Mutations in a minibinder designed against PilZ

The target was the pilus assembly protein PilZ from Sphingorhabdus, possibly a single domain of it.

Target sequence: MAGDEHLFNSRLFRRDEVRIAGEVRERGGAKQKISVIDLSQAGFRMHCVFLIPKDRTIFLTMPGLEAMEARIAWHQDDYYGCAFARKLYPAVFEHIIKTNPALALHR

Starting binder sequence: SESSSSVKEEIRELIDILSDLLQRALKNGAPSSVIDKIEDLFALLENGHNTMSDEELQARFLDSEEFRRKLEEIFRFAEEQQ

Co-folded model of the target and the binder:
């Protein structure tokens, strides 16, 4: 574990920083462009400039993946914390974070 | 009755309560470690609500003294900041 401020002692679901250009929509609503900024098997955080009230159900679409139902847990400014209705399989999670690193990949 | 207390409804209520707690903790500037823990509990319950049977939900969450103590601890911490 490298970065001090990104290391937390919580342990239920490992989270990794990512950078995924995706889309969300509310039930019956139009798609909105967003950026997924971290991801775990159980949820994600995103940057979204459109207001979505907490407790709303949304559907996240990431490139190459089927839309995934999620629920908003919190929001602050343009940032939202969300939980998937169903956890990602470990292999799917590992694939996503491997292909979508948060910043320039120069080791 | 139309609105009987079911296990699924109790879990949904906990999920909503955790969402309210998250908003308060963020407004009060709680450390990210606290936000992460509450967020993890929210996600655990959301997944459970959508994938577990009533018996599993009852055993893992509603009858679990350990789970209940963690909830109470988190509520106390989140309420200390204004």
């Amino acid at each position: 574990m490298a970065g001090d401020e990104h290391l937390f002692n919580s342990r239920l679901f490992r989270r990794d920083e990512v950078r995924i250009a995706g889309e969300v929509r509310e039930r019956g609503g139009a798609k909105q462009k967003i950026s997924v900024i971290d991801l775990s098997q159980a949820g994600f955080r995103m940057h979204c400039v459109f207001l979505i009230p907490k407790d709303r159900t949304i559907f996240l679409t990431m490139p190459g993946l089927e839309a995934m139902e999620a629920r908003i847990a919190w929001h602050q400014d343009d940032y939202y914390g969300c939980a998937f209705a169903r956890k990602l399989y470990p292999a799917v999670f590992e694939h996503i974070i491997k292909t979508n690193p948060a910043l320039a990949l120069h080791r | 009755s139309e609105s009987s207390s079911s296990v699924k409804e109790e879990i949904r209520e906990l999920i909503d309560i955790l969402s309210d707690l998250l908003q308060r903790a963020l407004k009060n500037g709680a450390p990210s470690s606290v936000i992460d823990k509450i967020e993890d509990l929210f996600a655990l319950l959301e997944n459970g609500h959508n994938t577990m049977s009533d018996e599993e939900l009852q055993a893992r969450f509603l009858d679990s003294e350990e789970f209940r103590r963690k909830l109470e601890e988190i509520f106390r911490f989140a309420e200390e900041q204004q």

All structures and effects described here were computed by a predictive model rather than measured, and may not reflect real binding.

1. The first candidate carried L26I, E39I and E46Y. Binder L26, in helix 1, had packed against target W74 and Q76. In helix 2, E39 had formed salt bridges with target R15 and R45 and a hydrogen bond with W74, while E46 had paired with target R71. Predicted target engagement fell sharply, and the starting design remained the parent sequence. No reliable pose emerged, possibly because removing acids left the target's arginines uncompensated.

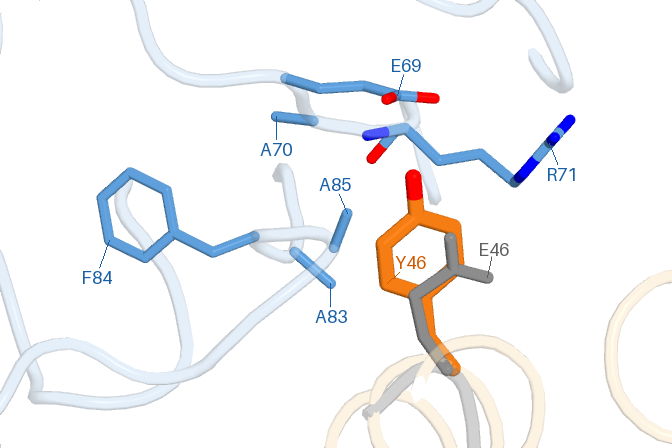
E46Y overlaid on the parent's pose near target R71 and A83, with the old side chain gray, the new one orange and target residues blue. These views use one predicted model apiece and draw its polar contacts as dashes; the discussion ignores those that don't recur across predictions.

2. L26K, E39A and L44M altered the same binder leucine and arginine-bound E39, along with L44, which had rested on target F13. The candidate was predicted to be a much poorer binder than the parent sequence and could not be placed with confidence. Loss of E39 was common to both candidates so far, suggesting that its charge mattered, although it was never changed alone.

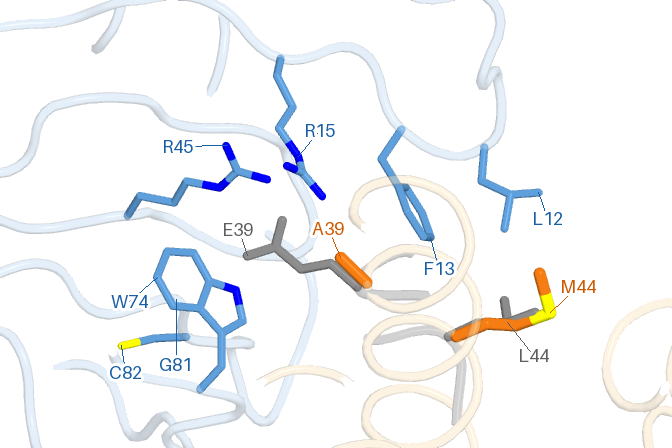
E39A and L44M overlaid on the parent's pose near target F13, R15, R45 and W74.

3. D36K, K37R and D40R lay in helix 2. D36 had paired with target R15 and R45, K37 had grazed target N9 and S10, and D40 had packed against target L12. Here the mutations greatly lowered predicted binding and left the pose uncertain. Turning acids into bases beside an arginine-rich surface probably replaced attraction with repulsion.

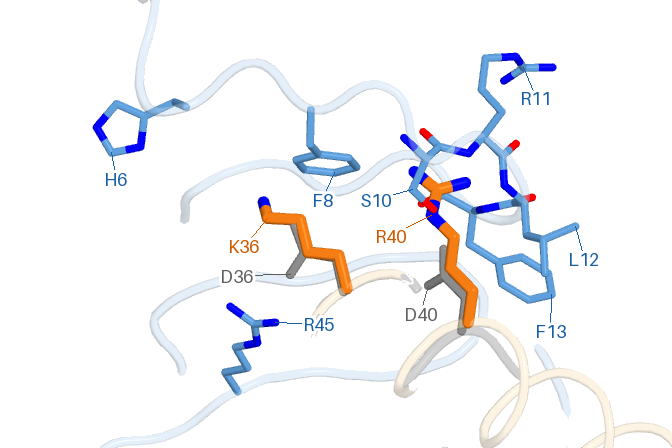
D40R and D36K overlaid on the parent's pose near target R11, L12 and R45.

4. The next candidate combined S19E, L22W, Q23V and F42S. S19 had hydrogen-bonded to target D55 and the A73 backbone, and Q23 to the target's H75 backbone. L22 and F42 had together covered target R71, A73, W74 and A83. Much of the predicted affinity was lost, and no dependable pose remained. An acid facing target D55, crowding at binder position 22 and the missing ring at 42 were all plausible causes.

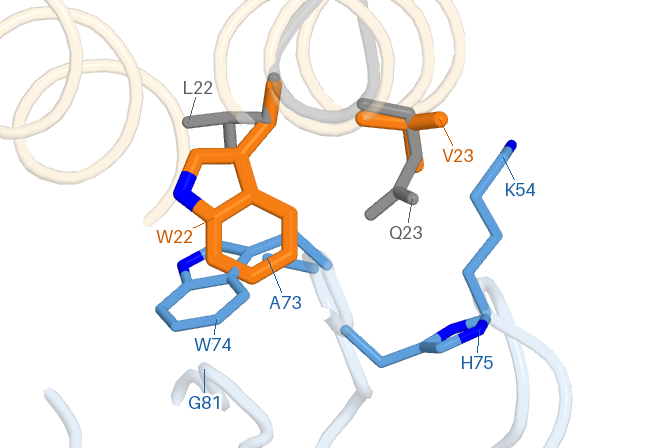
L22W and Q23V overlaid on the parent's pose near target K54, A73, W74 and H75.

5. D40K, L41R and N50R replaced the binder's D40 and L41, both beside target L12, and N50, which had hydrogen-bonded to the target's A85 backbone. Predicted binding deteriorated severely, with no well-defined complex. As in candidate 3, added positive charge on helix 2 appeared ill suited to this basic surface.

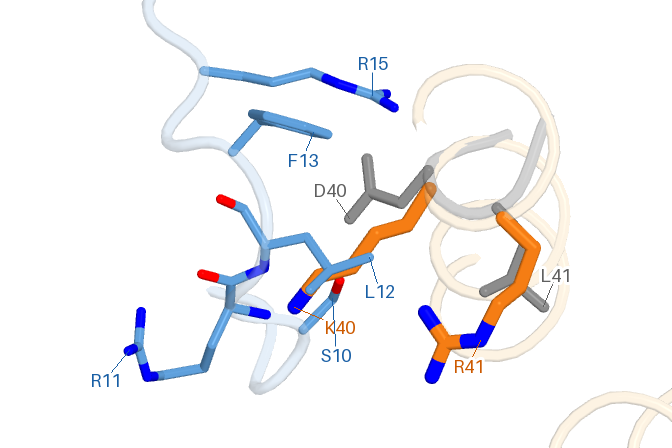
D40K and L41R overlaid on the parent's pose near target R11, L12 and R15.

6. L26V, F42Y and E46Y changed the leucine on target W74 and Q76, the ring on target R71, A73 and A83, and the acid paired with target R71. Predicted engagement improved, and this candidate became the parent sequence. V26 preserved the leucine's contacts, Y42 added a hydrogen bond to target R71, and Y46 spread across target R71 and A83–A85. Broader packing may have outweighed the lost salt bridge. E46Y had also appeared in candidate 1, so it was evidently not enough by itself to explain that failure.

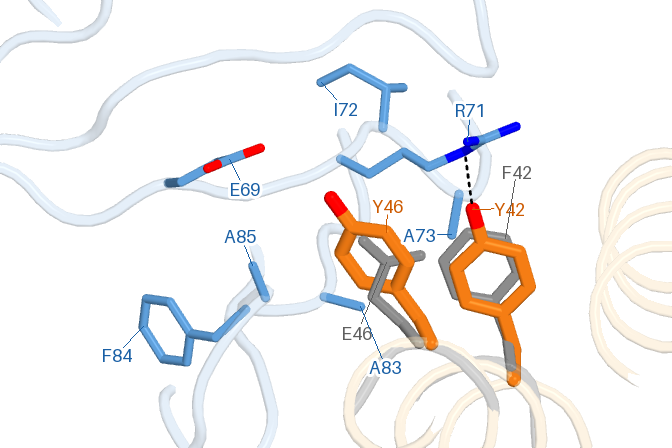
E46Y and F42Y near target R71, A73, A83, F84 and A85.

7. K27M, Y42D and L44F replaced a lysine that skimmed target Q76, the tyrosine bonded to target R71, and a leucine now resting on target L12. The model made this a far poorer binder than the parent sequence and gave no trustworthy pose. Together with F42S, the result suggested that binder position 42 needed a ring, even where an acid might have paired with target R71.

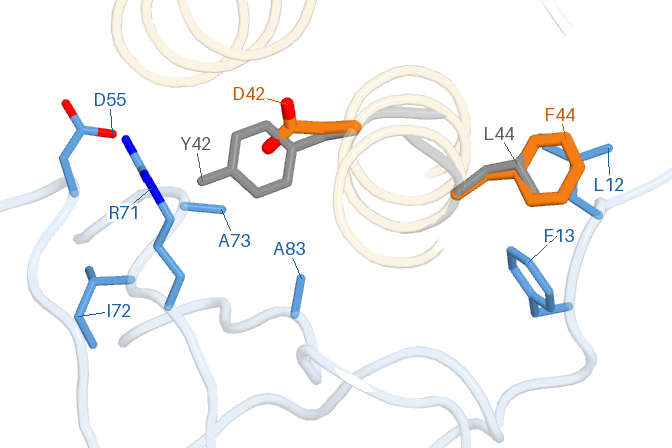
Y42D and L44F overlaid on the parent's pose near target L12, F13, R71 and A73.

8. R12M, L22M, D36E and L41A were introduced together. R12 had lain near the like-charged target R71, L22 on target A73 and W74, and L41 at the edge of target L12. D36 had paired with target R11 and R45. Here predicted binding held about steady, and the parent sequence was kept. M22 reproduced the leucine's packing, M12 only brushed target R71, E36 lost the salt bridges, and A41 made no lasting contact. Relief of repulsion may have offset these losses.

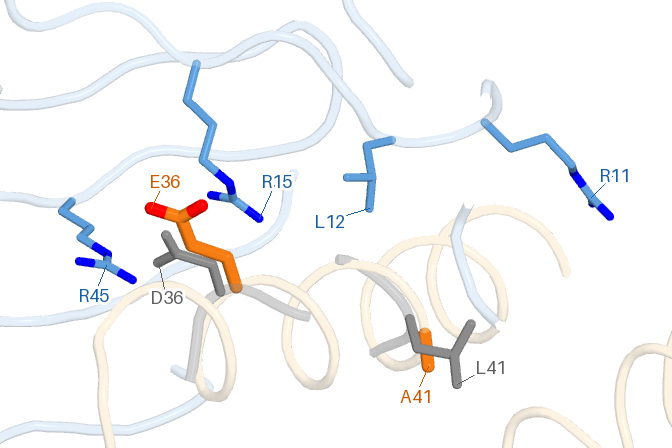
D36E and L41A near target R11, L12, R15 and R45.

9. D36E returned with K37G and N47E. Alongside the arginine-bound D36, K37 had lightly touched target F8 and N9, while N47 had bonded to the target's A85 backbone and packed against K87. Predicted affinity was gained, and the candidate became the parent sequence. E36 paired with target R11 and R15, G37 had no stable contact, and E47 formed a salt bridge and a backbone hydrogen bond with target K87. Better charge matching was the likely reason, though candidate 8 showed that E36 did not always make these pairs.

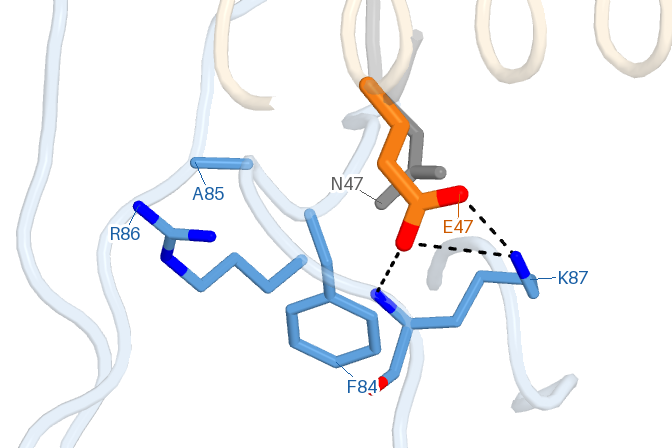
N47E near target A85, R86 and K87.

10. The following candidate carried S19Q, L44M and Y46V. S19 had bonded to target K54, D55 and the A73 backbone, L44 had packed against target L12 and F13, and Y46 had covered target A70, R71 and A83–A85. Predicted binding deteriorated greatly. M44 kept its contacts, but V46 scarcely reached the target. Q19 bonded to the target's I72 backbone instead, and binder D20 and Q23 lost target K54. Both helices thus seemed to loosen their hold.

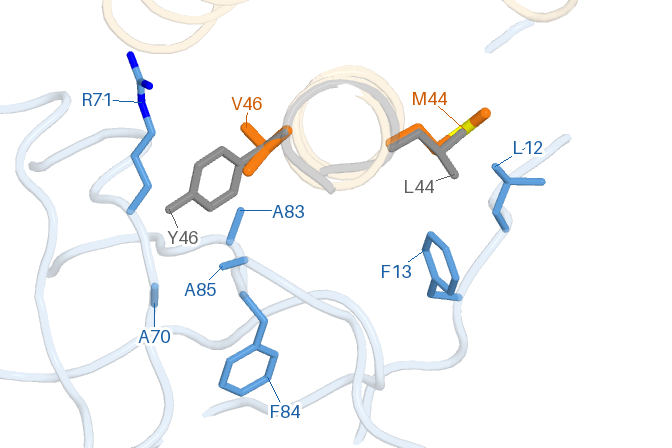
Y46V and L44M near target L12, F13, R71, F84 and A85.

11. S33R in helix 2 accompanied K70M, F75Y and F77Y in helix 4. The backbone of S33 had bonded to target R11, K70 had grazed target S10, and neither phenylalanine had made steady contact. Predicted engagement improved, making this the parent sequence. M70 packed against target L7, Y77 against target F8, and the unchanged binder E73 bonded to the target's H6–F8 backbone. R33 only brushed target F8, and Y75 stayed clear. Recruitment of the target's N-terminal helix probably explained the gain, although no mutation was isolated.

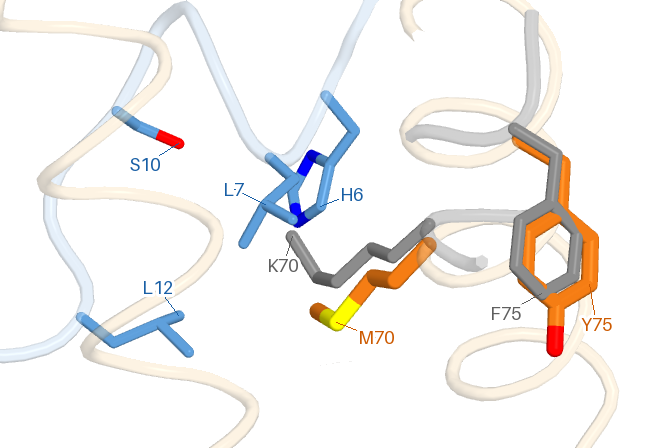
K70M and F75Y near target H6, L7, S10 and L12.

12. Q23Y, V26T and E73Y replaced binder residues that had hydrogen-bonded, respectively, to the target's H75 backbone, Q76 and H6–F8 backbone. A much poorer binder than the parent sequence was predicted. Y23 hardly met target W74, T26 lost target Q76, and Y73 retained only packing against target L7 and F8. The lost hydrogen bonds were a likely cause, since tyrosine's bulk did not substitute for them.

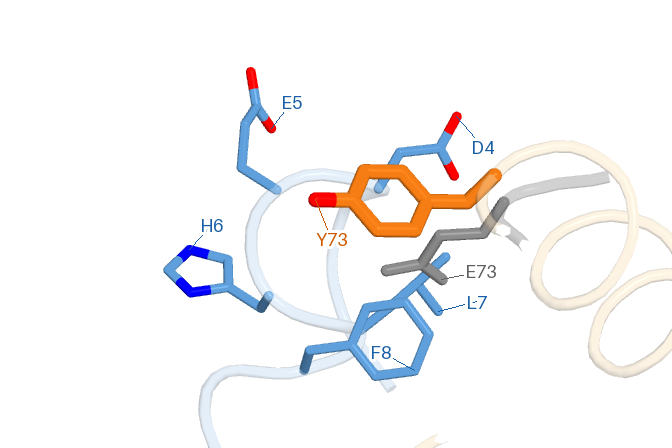
E73Y near target E5, H6, L7 and F8.

13. E36Q, Y46F, E47K and I74V altered the acids paired with target R11 and K87, the tyrosine spanning target A70 to A85, and an isoleucine on target L7 and F8. Here the mutations lowered predicted binding. Q36 kept a hydrogen bond to target R11, but both salt bridges disappeared. F46 held most of the tyrosine's contacts, while V74 lost target L7. Poorer charge complementarity probably contributed.

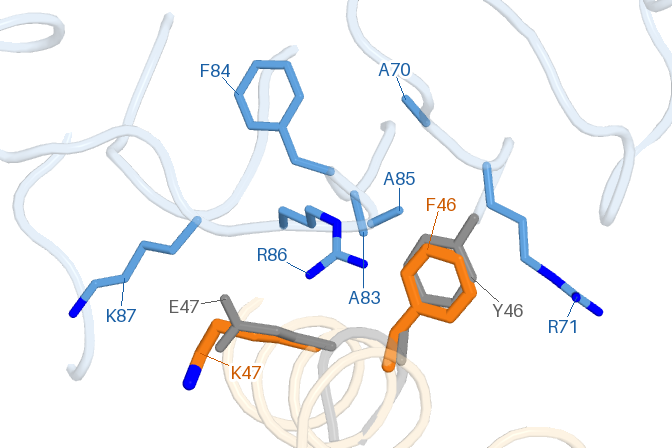
Y46F and E47K near target R71, A83, A85 and K87.

14. S19Y, D20W, Y42F and M70Y came next. S19 had bonded to target K54 and D55, D20 had paired with target K54, Y42 had bonded to target R71, and M70 had packed against target L7. Predicted affinity was lost. The new rings at binder positions 19, 20 and 42 packed against the target without those polar bonds, and Y70 only skimmed target L7. Packing alone apparently served these charged residues less well.

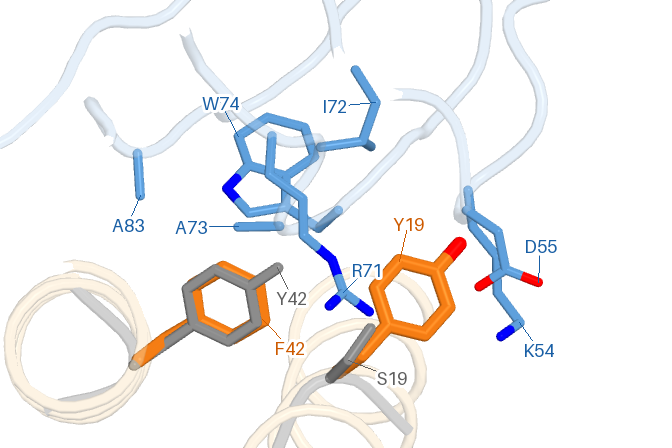
Y42F and S19Y near target K54, D55, R71 and A73.

15. G37Y, Y42F, Y46T and E73A changed a glycine at the fringe of target L7 and F8, both tyrosines beside target R71, and the glutamate holding the target's H6–F8 backbone. Predicted binding deteriorated. Y37 gained packing against target F8, but F42 lacked the hydrogen bond, T46 made only glancing contact, and A73 touched only target F8. The added ring evidently could not compensate.

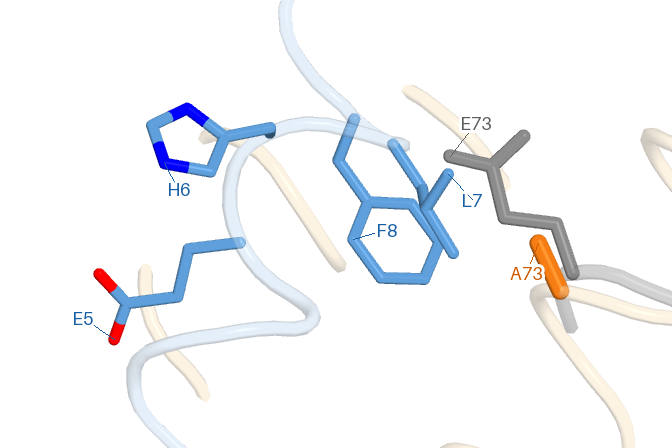
E73A near target E5, H6, L7 and F8.

16. Q23W, E73H, I74W and Y77W replaced the glutamine bonded to the target's H75 backbone and helix 4 residues that had gripped the target's N-terminal helix. Predicted engagement was greatly reduced. W23 touched only target K54 and H73 only target F8, while binder W74 and W77 made no sustained contact. The larger rings may have been too bulky for the target's short helix to settle against them.

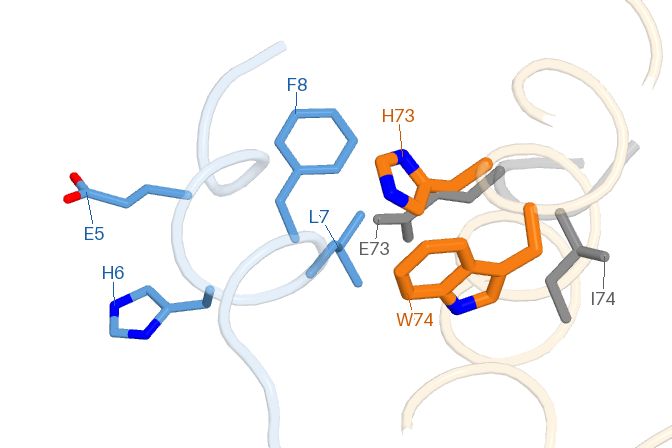
E73H and I74W near target E5, H6, L7 and F8.

17. I15T, M70N and Y77D replaced an isoleucine that brushed target R71 and the residues packed against target L7 and F8. The candidate was predicted to be a poorer binder than the parent sequence. T15 behaved much as before, N70 shifted to target F8, and D77 lost contact. Small polar side chains probably suited this hydrophobic patch poorly.

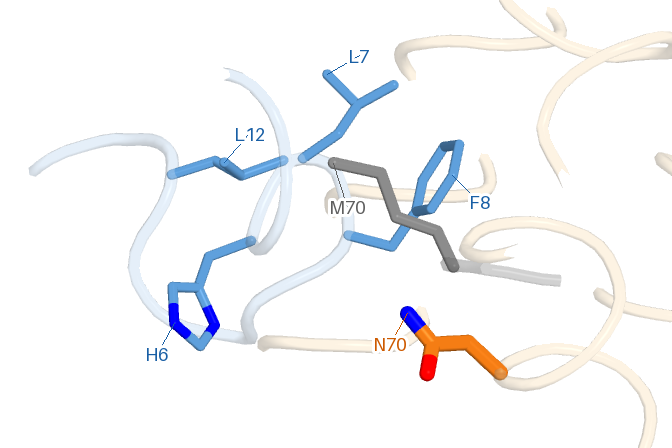
M70N near target H6, L7, F8 and L12.

18. R12Q, D20S, V34Y and Y46V changed the arginine near target R71, the acid paired with target K54, a valine on target F8, and the broadly packed Y46. Here predicted binding was lowered. Q12 and S20 made no persistent contact, Y34 kept target F8, and V46 retained only target R71. The lost salt bridge and smaller footprint presumably outweighed any relief of repulsion.

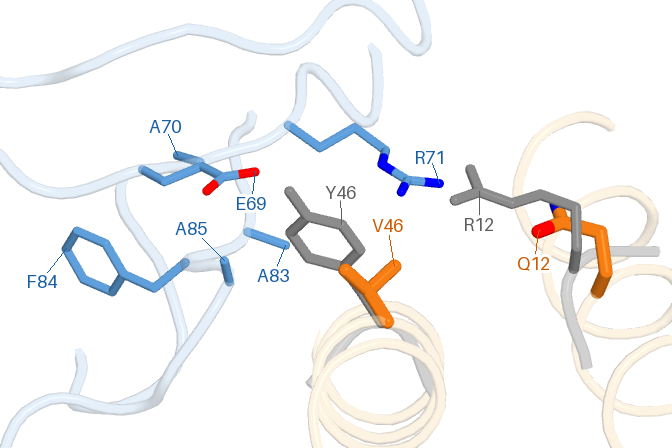
Y46V and R12Q near target A70, R71, A83 and A85.

Candidate 11 was the best overall, with a confidently modelled interface and much better predicted binding than the starting design. It carried L26V, S33R, D36E, K37G, F42Y, E46Y, N47E, K70M, F75Y and F77Y.

Final binder sequence: SESSSSVKEEIRELIDILSDLLQRAVKNGAPSRVIEGIEDLYALLYEGHNTMSDEELQARFLDSEEFRRMLEEIYRYAEEQQ

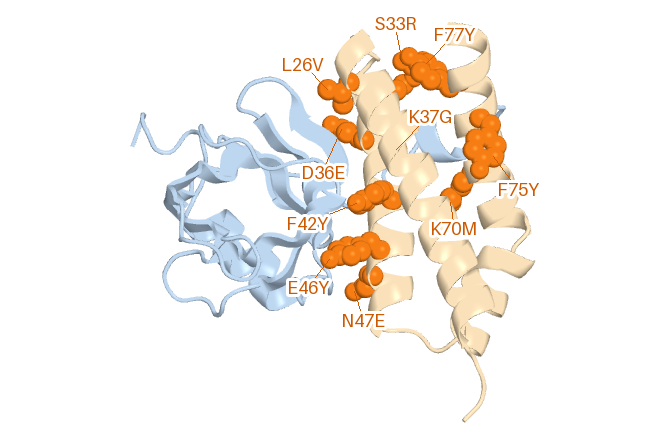
The final complex, with the target pale blue, the binder pale orange and side chains differing from the start as orange spheres.

Because mutations always came in groups, the preferences of single positions remained inferences. On helix 2, the predictions favored acids at binder positions 36, 39, 40 and 47, facing target R11, R15, R45 and K87. They also favored tyrosines at 42 and 46, covering the target surface around R71 and A83, and a hydrophobic residue at 44 against target L12 and F13. On helix 1, the favored residues were S19, D20 and Q23 for polar bonds to target K54, D55 and the H75 backbone, with aliphatic side chains at 22 and 26 against target W74. On helix 4, they were E73 for the target's H6–F8 backbone, and M70, I74 and Y77 for target L7 and F8. The predictions disfavored replacing the helix 2 acids with bases, shrinking the rings at 42 and 46, trading hydrogen-bonding residues for bulky aromatics, and placing tryptophans or small polar residues against the target's N-terminal helix.